# Refining a minibinder against a MaoC-like protein

The target is a MaoC-like domain-containing protein from Chloroflexota, and the sequence used here may be a single domain of it. The site of interest is a largely helical surface that also takes in nearby strands and loops.

Target sequence: MSQVYFEDLEPGDEVGPLPKTPTREQIREYASLSTLSQGRFSSDEDAKGEGLQGMIVPGNMSMSFLSQLLTDWAGPEGHVAKLEVNFRRMVNPGDSLECKAMVTDLGEVDGTNRVTLDAYIENQDGERPVQGIAEVILPNR

The starting design is a minibinder of 93 residues: MIEEIKEIIRKVLKKRGVKPIKKIKARYSKENGVYTFKLFRDDKVRYVLFFDKDGDFIANASPDDISDFLVGAAIAKALRDFFKENKATIKLE

Backbone model:
Amino acid sequence: MSQVYFEDLEPGDEVGPLPKTPTREQIREYASLSTLSQGRFSSDEDAKGEGLQGMIVPGNMSMSFLSQLLTDWAGPEGHVAKLEVNFRRMVNPGDSLECKAMVTDLGEVDGTNRVTLDAYIENQDGERPVQGIAEVILPNR
Amino acid sequence: MIEEIKEIIRKVLKKRGVKPIKKIKARYSKENGVYTFKLFRDDKVRYVLFFDKDGDFIANASPDDISDFLVGAAIAKALRDFFKENKATIKLE
């Protein structure tokens, strides 16, 4: 198990990729567990009835993919303090996703080592359906 | 309340046939209004759960695979239901 330390980082450092290919069954189970009842998370037929081209991945599921990326990178002593994203495009079952982040800023405030990152999910077409900003607290060596 | 949270997690994991959690680390960020629960099975974190200040579920993470991801979501649902019943008073101990 590796730990990332604040002193070892520079702006431009990359995190990931973390690949994800959500299936219809996984989306249904996640939506059920998240109490999301809209038909767009249940079937293509229901999603089309809501005006979409097909079933979609819930936003909080996509956000959780980015949370996994950052948590795995930050290590056991790290802490994901903030993740704010914009949902720019729909994510569909079977999309080949890559979760990625890049360090954009490093700061120390009152002994708290804060890393700011651009965080995003890129699809098979090179689009970014999910994009945002994260803050991670990391230990000193 | 941490003992009640441990019991809820134990029941969810038992129902799904998953090994129990050994340790919980919980934190609250006043700046961001977010509760974070790290659940360890051994020395490895297995689930990370994020809730807002009102006890609503934000997201979950698992460093390993999709099956742990969905187990984490099940835990999050159970904890959210507990927090709602207790009017979102989350006490970390």

All structures and effects on binding described here are computed estimates, and none has been tested by experiment. Each variant is made by editing the running best, initially the starting design, and is then compared with it. Edited residues always belong to the binder.

## 1. Isoleucine in place of Arg80

The edit replaces a long, charged side chain in the binder's second helix with a hydrophobic one. The starting design has no reliable placement on the target, so Arg80 has no contacts to report.

The predicted effect on binding is negligible. Ile80 forms no lasting contact with the target, which may explain why the added hydrophobic surface brings no benefit. The starting design remains the running best.

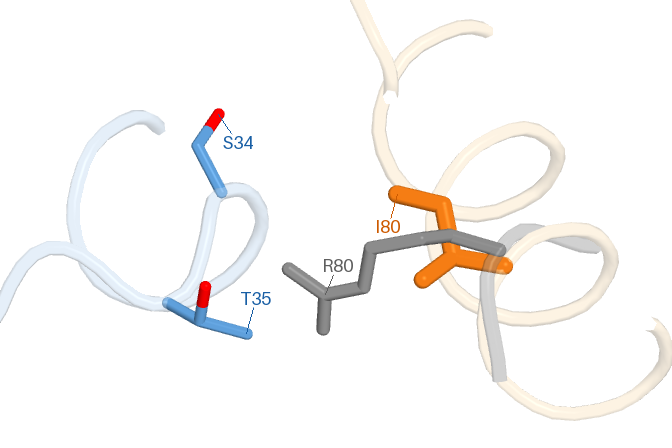
Isoleucine in place of Arg80 beside target Ser34 and Thr35, with the old side chain gray, the new one orange and the target's residues blue. Dashes in these pictures mark polar contacts in a single prediction; some don't hold up in repeat predictions, and the text doesn't count them.

## 2. Glutamine in place of Lys38 and valine in place of Phe69

Lys38 lies in the binder's second strand and Phe69 in its second helix. Neither can be assigned partners in the starting design.

This variant's predicted engagement with the target remains steady. Gln38 hydrogen-bonds to the backbone of target Gly78, and Val69 rests against target Tyr30. These contacts apparently do too little to improve the interface, and neither edit is kept.

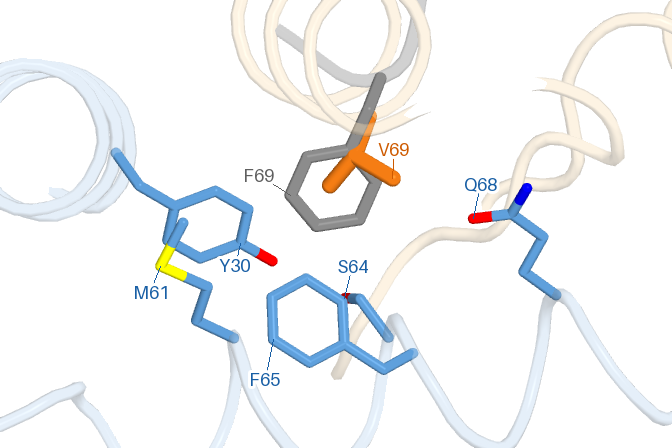
Valine in place of Phe69, with target Tyr30, Met61, Ser64, Phe65 and Gln68.

## 3. Leucine in place of Phe69

This edit exchanges the aromatic ring of Phe69, whose contacts are undefined, for a branched aliphatic side chain one carbon larger than valine.

A large improvement in binding is predicted. Leu69 nestles against target Tyr30, Ser64 and Phe65, touching two helical segments at once. Leucine probably has the reach to meet both aromatic residues, which valine lacks, while fitting more easily than a rigid phenyl ring. The variant becomes the running best.

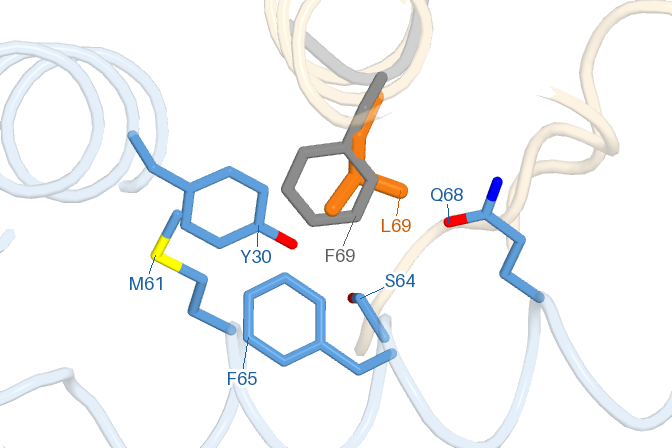
Leucine in place of Phe69, with target Tyr30, Met61, Ser64, Phe65 and Gln68.

## 4. Isoleucine in place of Leu70

Leu70, the next residue in the second helix, lies against target Gln26, Glu29 and Tyr30. Isoleucine has the same volume but branches closer to the backbone.

The variant's affinity is estimated to be higher than that of the running best. Ile70 touches the same target residues, and binder Phe57 now meets target Ser34. The gain may come from a closer match of shape to the tyrosine ring and the nonpolar stems of its neighbors. Ile70 is carried forward with Leu69.

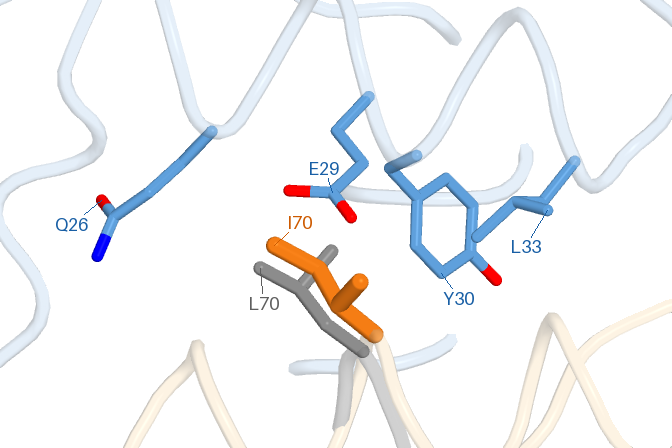
Isoleucine in place of Leu70, with target Gln26, Glu29, Tyr30 and Leu33.

## 5. Arginine in place of Pro63 and aspartate in place of Ser67

Pro63, in the loop before the second helix, only grazes target Gln68 and Asp72. Ser67, within that helix, has no persistent partner on the target.

Together the edits give a better predicted binder. Arg63 makes a backbone hydrogen bond with target Gln68 and a salt bridge with target Asp72, while Asp67 hydrogen-bonds to target Gln26. These polar pairings plausibly secure the binder around its hydrophobic contacts, although the share of each edit cannot be separated. Both join the running best.

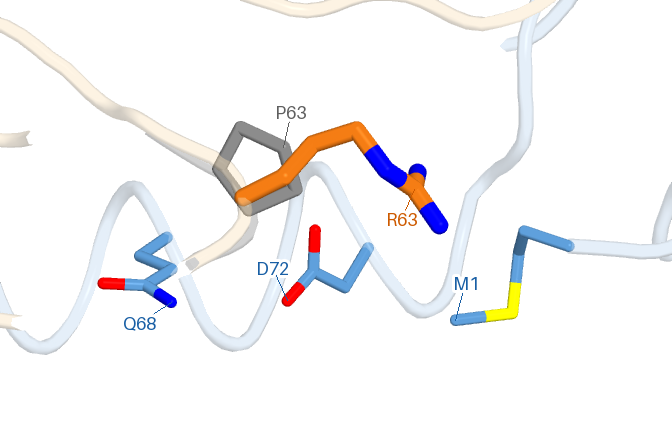
Arginine in place of Pro63, with target Met1, Gln68 and Asp72.

## 6. Glycine in place of Ala74

Ala74, farther along the second helix, sets its methyl group against target Leu33. Glycine removes that group.

The edit has no appreciable effect on predicted binding. Gly74 only brushes target Leu33, and binder Ser62 loses its backbone hydrogen bond to target Gln68. Neither contact seems essential in this setting. The running best keeps Ala74.

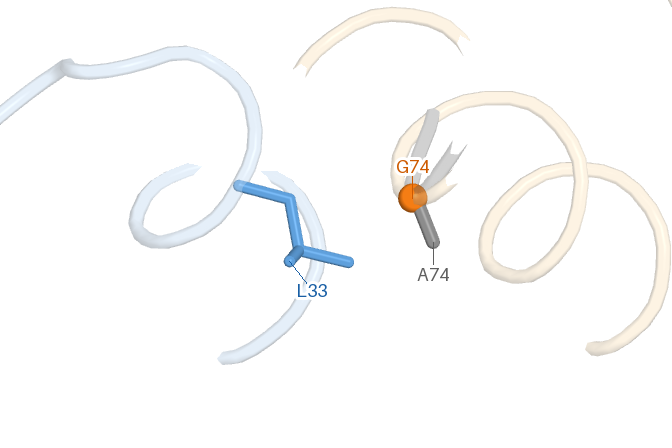
Glycine in place of Ala74, with target Leu33.

## 7. Leucine in place of Val45 and valine in place of Ser62

Val45 sits in a binder loop against target Pro76. Ser62, in the fourth strand, makes a backbone hydrogen bond to target Gln68.

The variant's engagement with the target is predicted to fade sharply. Leu45 now touches target Met1, and Val62 retains the backbone bond. Elsewhere, binder Lys25 forms a salt bridge with target Glu77, binder Arg63 touches target Met1, and binder Arg80 hydrogen-bonds to target Thr35, while binder Phe57 leaves target Ser34.

The contacts do not readily explain so large a loss. Either bulkier side chain might disturb how the binder sits, and new contacts need not mean a better fit. Both edits are discarded.

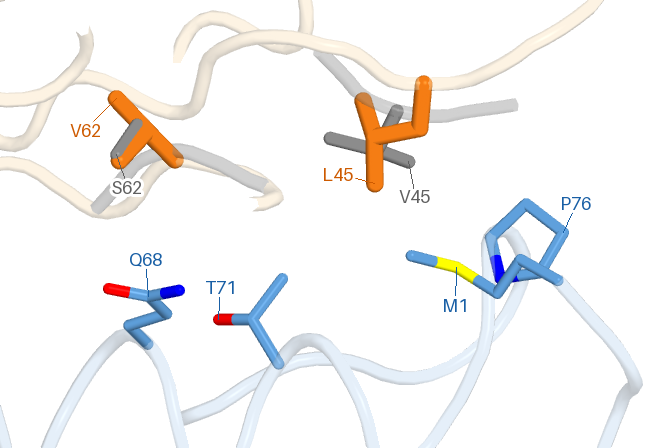
Leucine in place of Val45 and valine in place of Ser62, with target Met1, Gln68, Thr71 and Pro76.

## 8. Valine in place of Leu69

From the second helix, Leu69 spans target Tyr30, Ser64 and Phe65. Valine keeps the position hydrophobic but shortens it.

The prediction is a severe impairment of binding. Val69 reaches only target Tyr30. Binder Val48 gains a contact with target Thr71, and binder Phe57 loses its contact with target Ser34. Because this edit is made alone, it supports the inference that position 69 needs enough length to reach target Ser64 and Phe65. Leu69 stays.

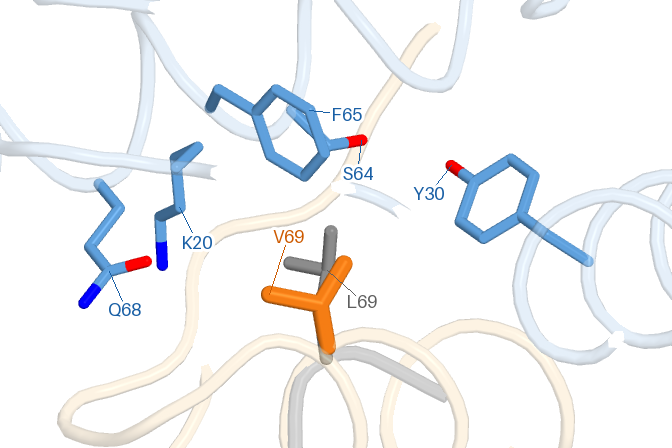
Valine in place of Leu69, with target Lys20, Tyr30, Ser64, Phe65 and Gln68.

## 9. Glutamate in place of Lys15

Lys15 lies in the binder's first helix and has no sustained contact with the target. The edit reverses its charge.

The estimated affinity is close to that of the running best. Glu15 also finds no partner on the target, so the position is probably too far from the interface for its charge to matter. The edit is not kept.

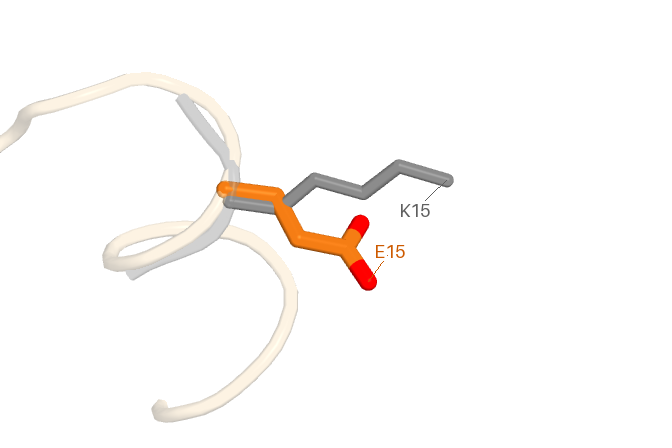
Glutamate in place of Lys15, with no target residue near enough to be drawn.

## 10. Methionine in place of Arg27

Arg27, in the binder's first strand, leans on target His79. Methionine is also long and flexible but carries no charge.

Essentially no change in binding is predicted. Met27 leans on the same histidine, suggesting that this contact depends more on side-chain surface than on charge. Arg27 remains in the running best.

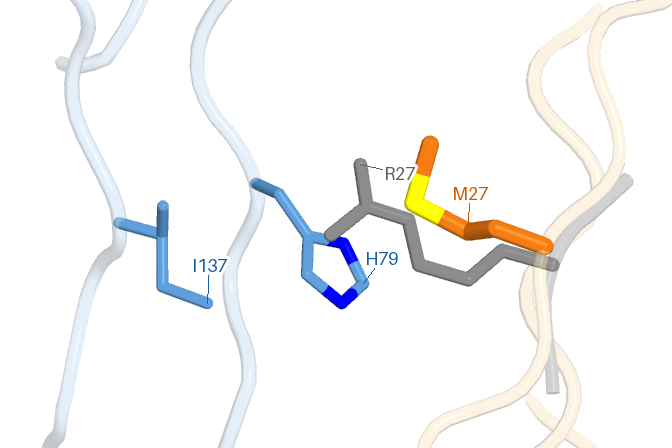
Methionine in place of Arg27, with target His79 and Ile137.

## 11. Leucine in place of Ile66

Ile66, near the start of the second helix, fits among target Lys20, Pro22, Gln26 and Phe65. The edit moves its branch point outward.

The computed effect on binding is unfavorable. Leu66 keeps the same partners, but binder Asp64 loses its backbone hydrogen bond to target Lys20, and binder Ile70 separates from target Tyr30. The altered shape probably displaces the neighboring parts of the binder, so that the cost appears away from the edited residue. Ile66 is retained.

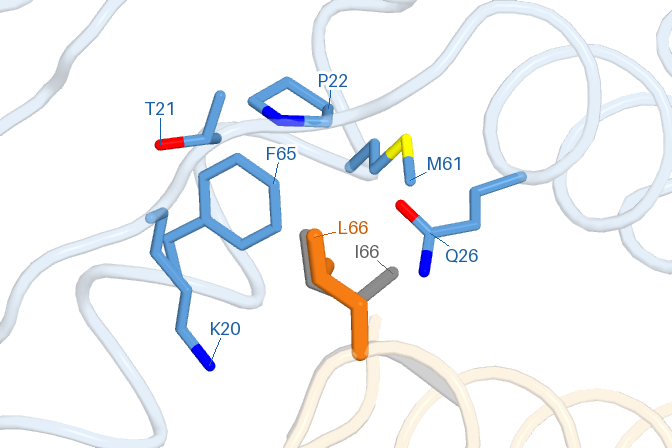
Leucine in place of Ile66, with target Lys20, Thr21, Pro22, Gln26, Met61 and Phe65.

## 12. Arginine in place of Lys44

Lys44, in a binder loop, makes only glancing contact with target Met1. Arginine preserves the positive charge on a broader end group.

Modeled engagement with the target holds steady. Arg44 lies more fully against target Met1, and binder Phe57 gains a contact with target Tyr30. Chain ends are often mobile, so packing against this one may be worth little. The running best is unchanged.

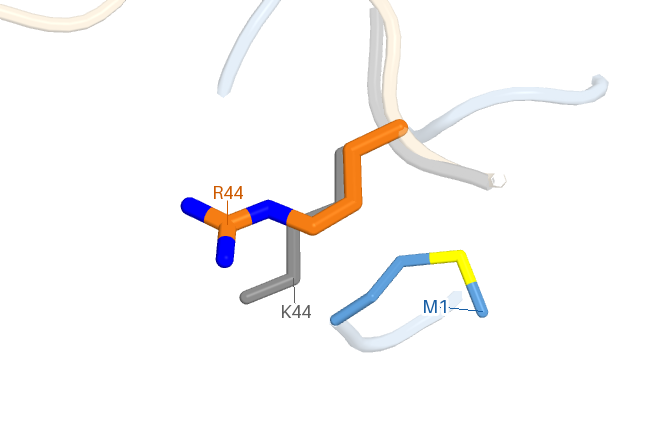
Arginine in place of Lys44, with target Met1.

## 13. Isoleucine in place of Ser62 and leucine in place of Ile70

Ser62 links the fourth strand to target Gln68 through a backbone hydrogen bond. Ile70, in the second helix, contacts target Gln26, Glu29 and Tyr30, and here reverts to its starting identity.

A large impairment of binding is predicted, and the binder no longer has a reliable placement on the target. The reversion undoes the favorable edit of variant 4, but Leu70 allows a defined interface in variant 3, so Ile62 may well contribute. Variant 7 also puts a branched hydrophobic residue at position 62, although neither variant isolates that change. Both edits are dropped.

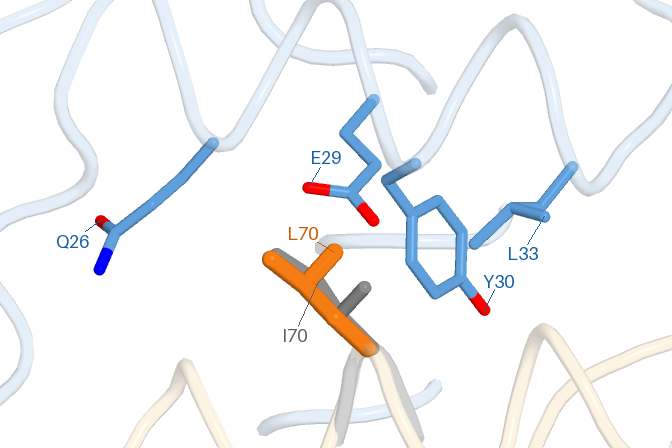
Leucine in place of Ile70, with target Gln26, Glu29, Tyr30 and Leu33.

## 14. Leucine in place of Arg63

The loop residue Arg63 makes a backbone hydrogen bond with target Gln68 and a salt bridge with target Asp72. Leucine offers a nonpolar side chain instead.

The variant's affinity is estimated to be lower than that of the running best. Leu63 touches target Met1, Thr71 and Asp72, but both polar interactions are gone. Hydrophobic packing beside a carboxylate seems a poor substitute for them. Arg63 stays.

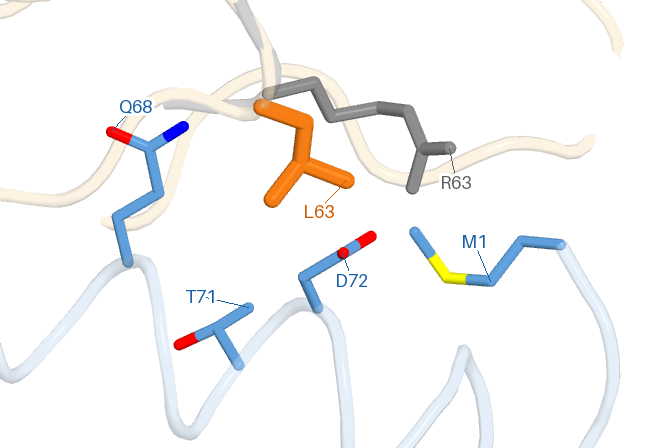
Leucine in place of Arg63, with target Met1, Gln68, Thr71 and Asp72.

## 15. Serine in place of Lys38

Lys38 extends from the second strand to hydrogen-bond with the backbone of target Pro76 and Gly78. Serine is polar but much shorter.

The result is no real change in predicted binding. Ser38 has no stable contact with the target. Binder Thr36 also parts from target His79, and binder Val45 from target Pro76. This edge of the interface probably contributes little, perhaps because water satisfies the exposed backbone equally well. The edit is not carried forward.

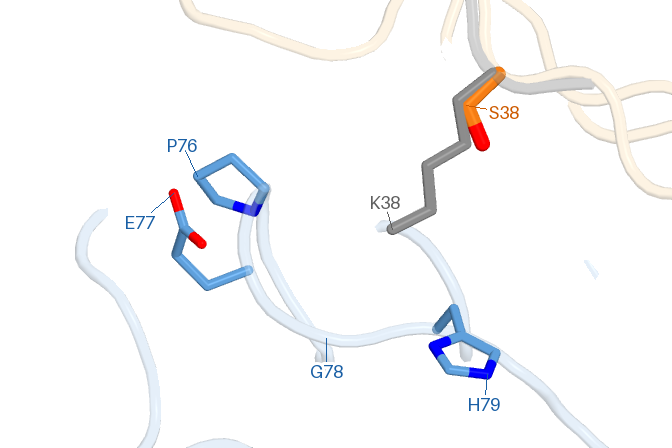
Serine in place of Lys38, with target Pro76, Glu77, Gly78 and His79.

## 16. Methionine in place of Leu69

Leu69 connects the second helix to target Tyr30, Ser64 and Phe65. Methionine has a similar volume in an unbranched chain.

The predicted effect on binding is neutral. Met69 reaches all the same partners, consistent with a need for length and a pliable hydrophobic shape. Binder Phe57, Ala59 and Ala61 gain contacts with target Tyr30, Ser64 and Thr71, respectively. Meanwhile, binder Ser62 loses its backbone bond to target Gln68, and binder Arg63 its salt bridge to target Asp72. These gains and losses may offset one another. The running best keeps Leu69.

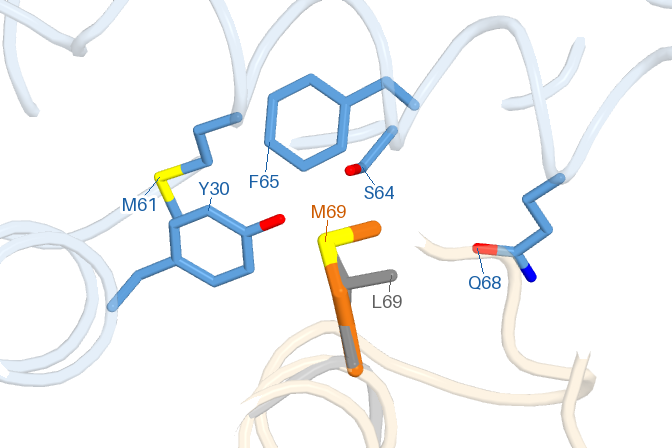
Methionine in place of Leu69, with target Tyr30, Met61, Ser64, Phe65 and Gln68.

## 17. Threonine in place of Arg27 and lysine in place of Ile70

Arg27, in the first strand, touches target His79. Ile70, in the second helix, rests against target Gln26, Glu29 and Tyr30.

Engagement with the target is expected to fall steeply, and the placement becomes too uncertain to assign contacts. Lys70 is a plausible cause, since it puts a charge where a hydrophobic side chain had packed, and position 27 tolerates methionine. Threonine is not tested there alone, however, so the loss belongs to the pair. Neither edit is kept.

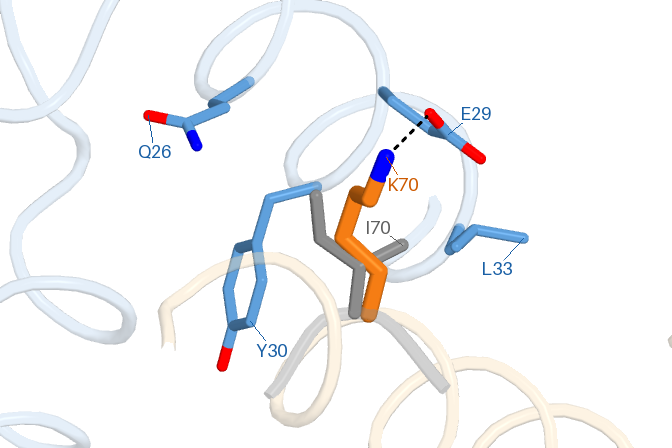
Lysine in place of Ile70, with target Gln26, Glu29, Tyr30 and Leu33.

## The final design

The overall best is variant 5, which carries Arg63, Asp67, Leu69 and Ile70 and is predicted to bind far better than the starting design.

Final sequence: MIEEIKEIIRKVLKKRGVKPIKKIKARYSKENGVYTFKLFRDDKVRYVLFFDKDGDFIANASRDDIDDLIVGAAIAKALRDFFKENKATIKLE

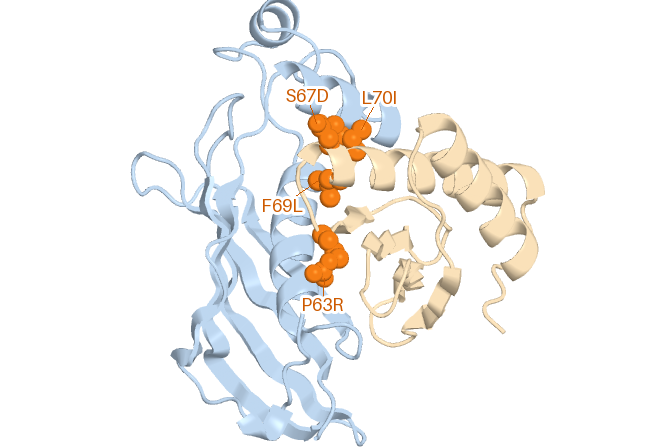
The whole final complex, with the target pale blue, the binder pale orange and the side chains that differ from the start shown as orange spheres.

## What this target wants from a binder

The predictions favor a helix that presents well-fitted aliphatic side chains to the surface around target Tyr30 and Phe65. Binder position 69 does best with leucine or methionine, both of which span those aromatic residues, and does much worse with valine or phenylalanine. Binder positions 66 and 70 each favor isoleucine over leucine, so branching matters even at constant volume.

Beside this patch, the predictions favor polar partners. Binder Arg63, facing target Gln68 and Asp72, outperforms leucine. Binder Asp67 pairs with target Gln26, though its separate value is unknown. Binder residues 60 to 64 also supply backbone hydrogen bonds to target Lys20, Ser64 and Gln68. Branched hydrophobic residues at binder position 62 and lysine at position 70 appear best avoided, with the caution that both warnings come from paired edits.

The edits tried at binder positions 15, 38, 44, 74 and 80, like methionine at 27, leave predicted binding about the same. The predictions chiefly reward the fit of binder Ile66, Leu69 and Ile70, supported by the polar contacts of the loop that leads into their helix.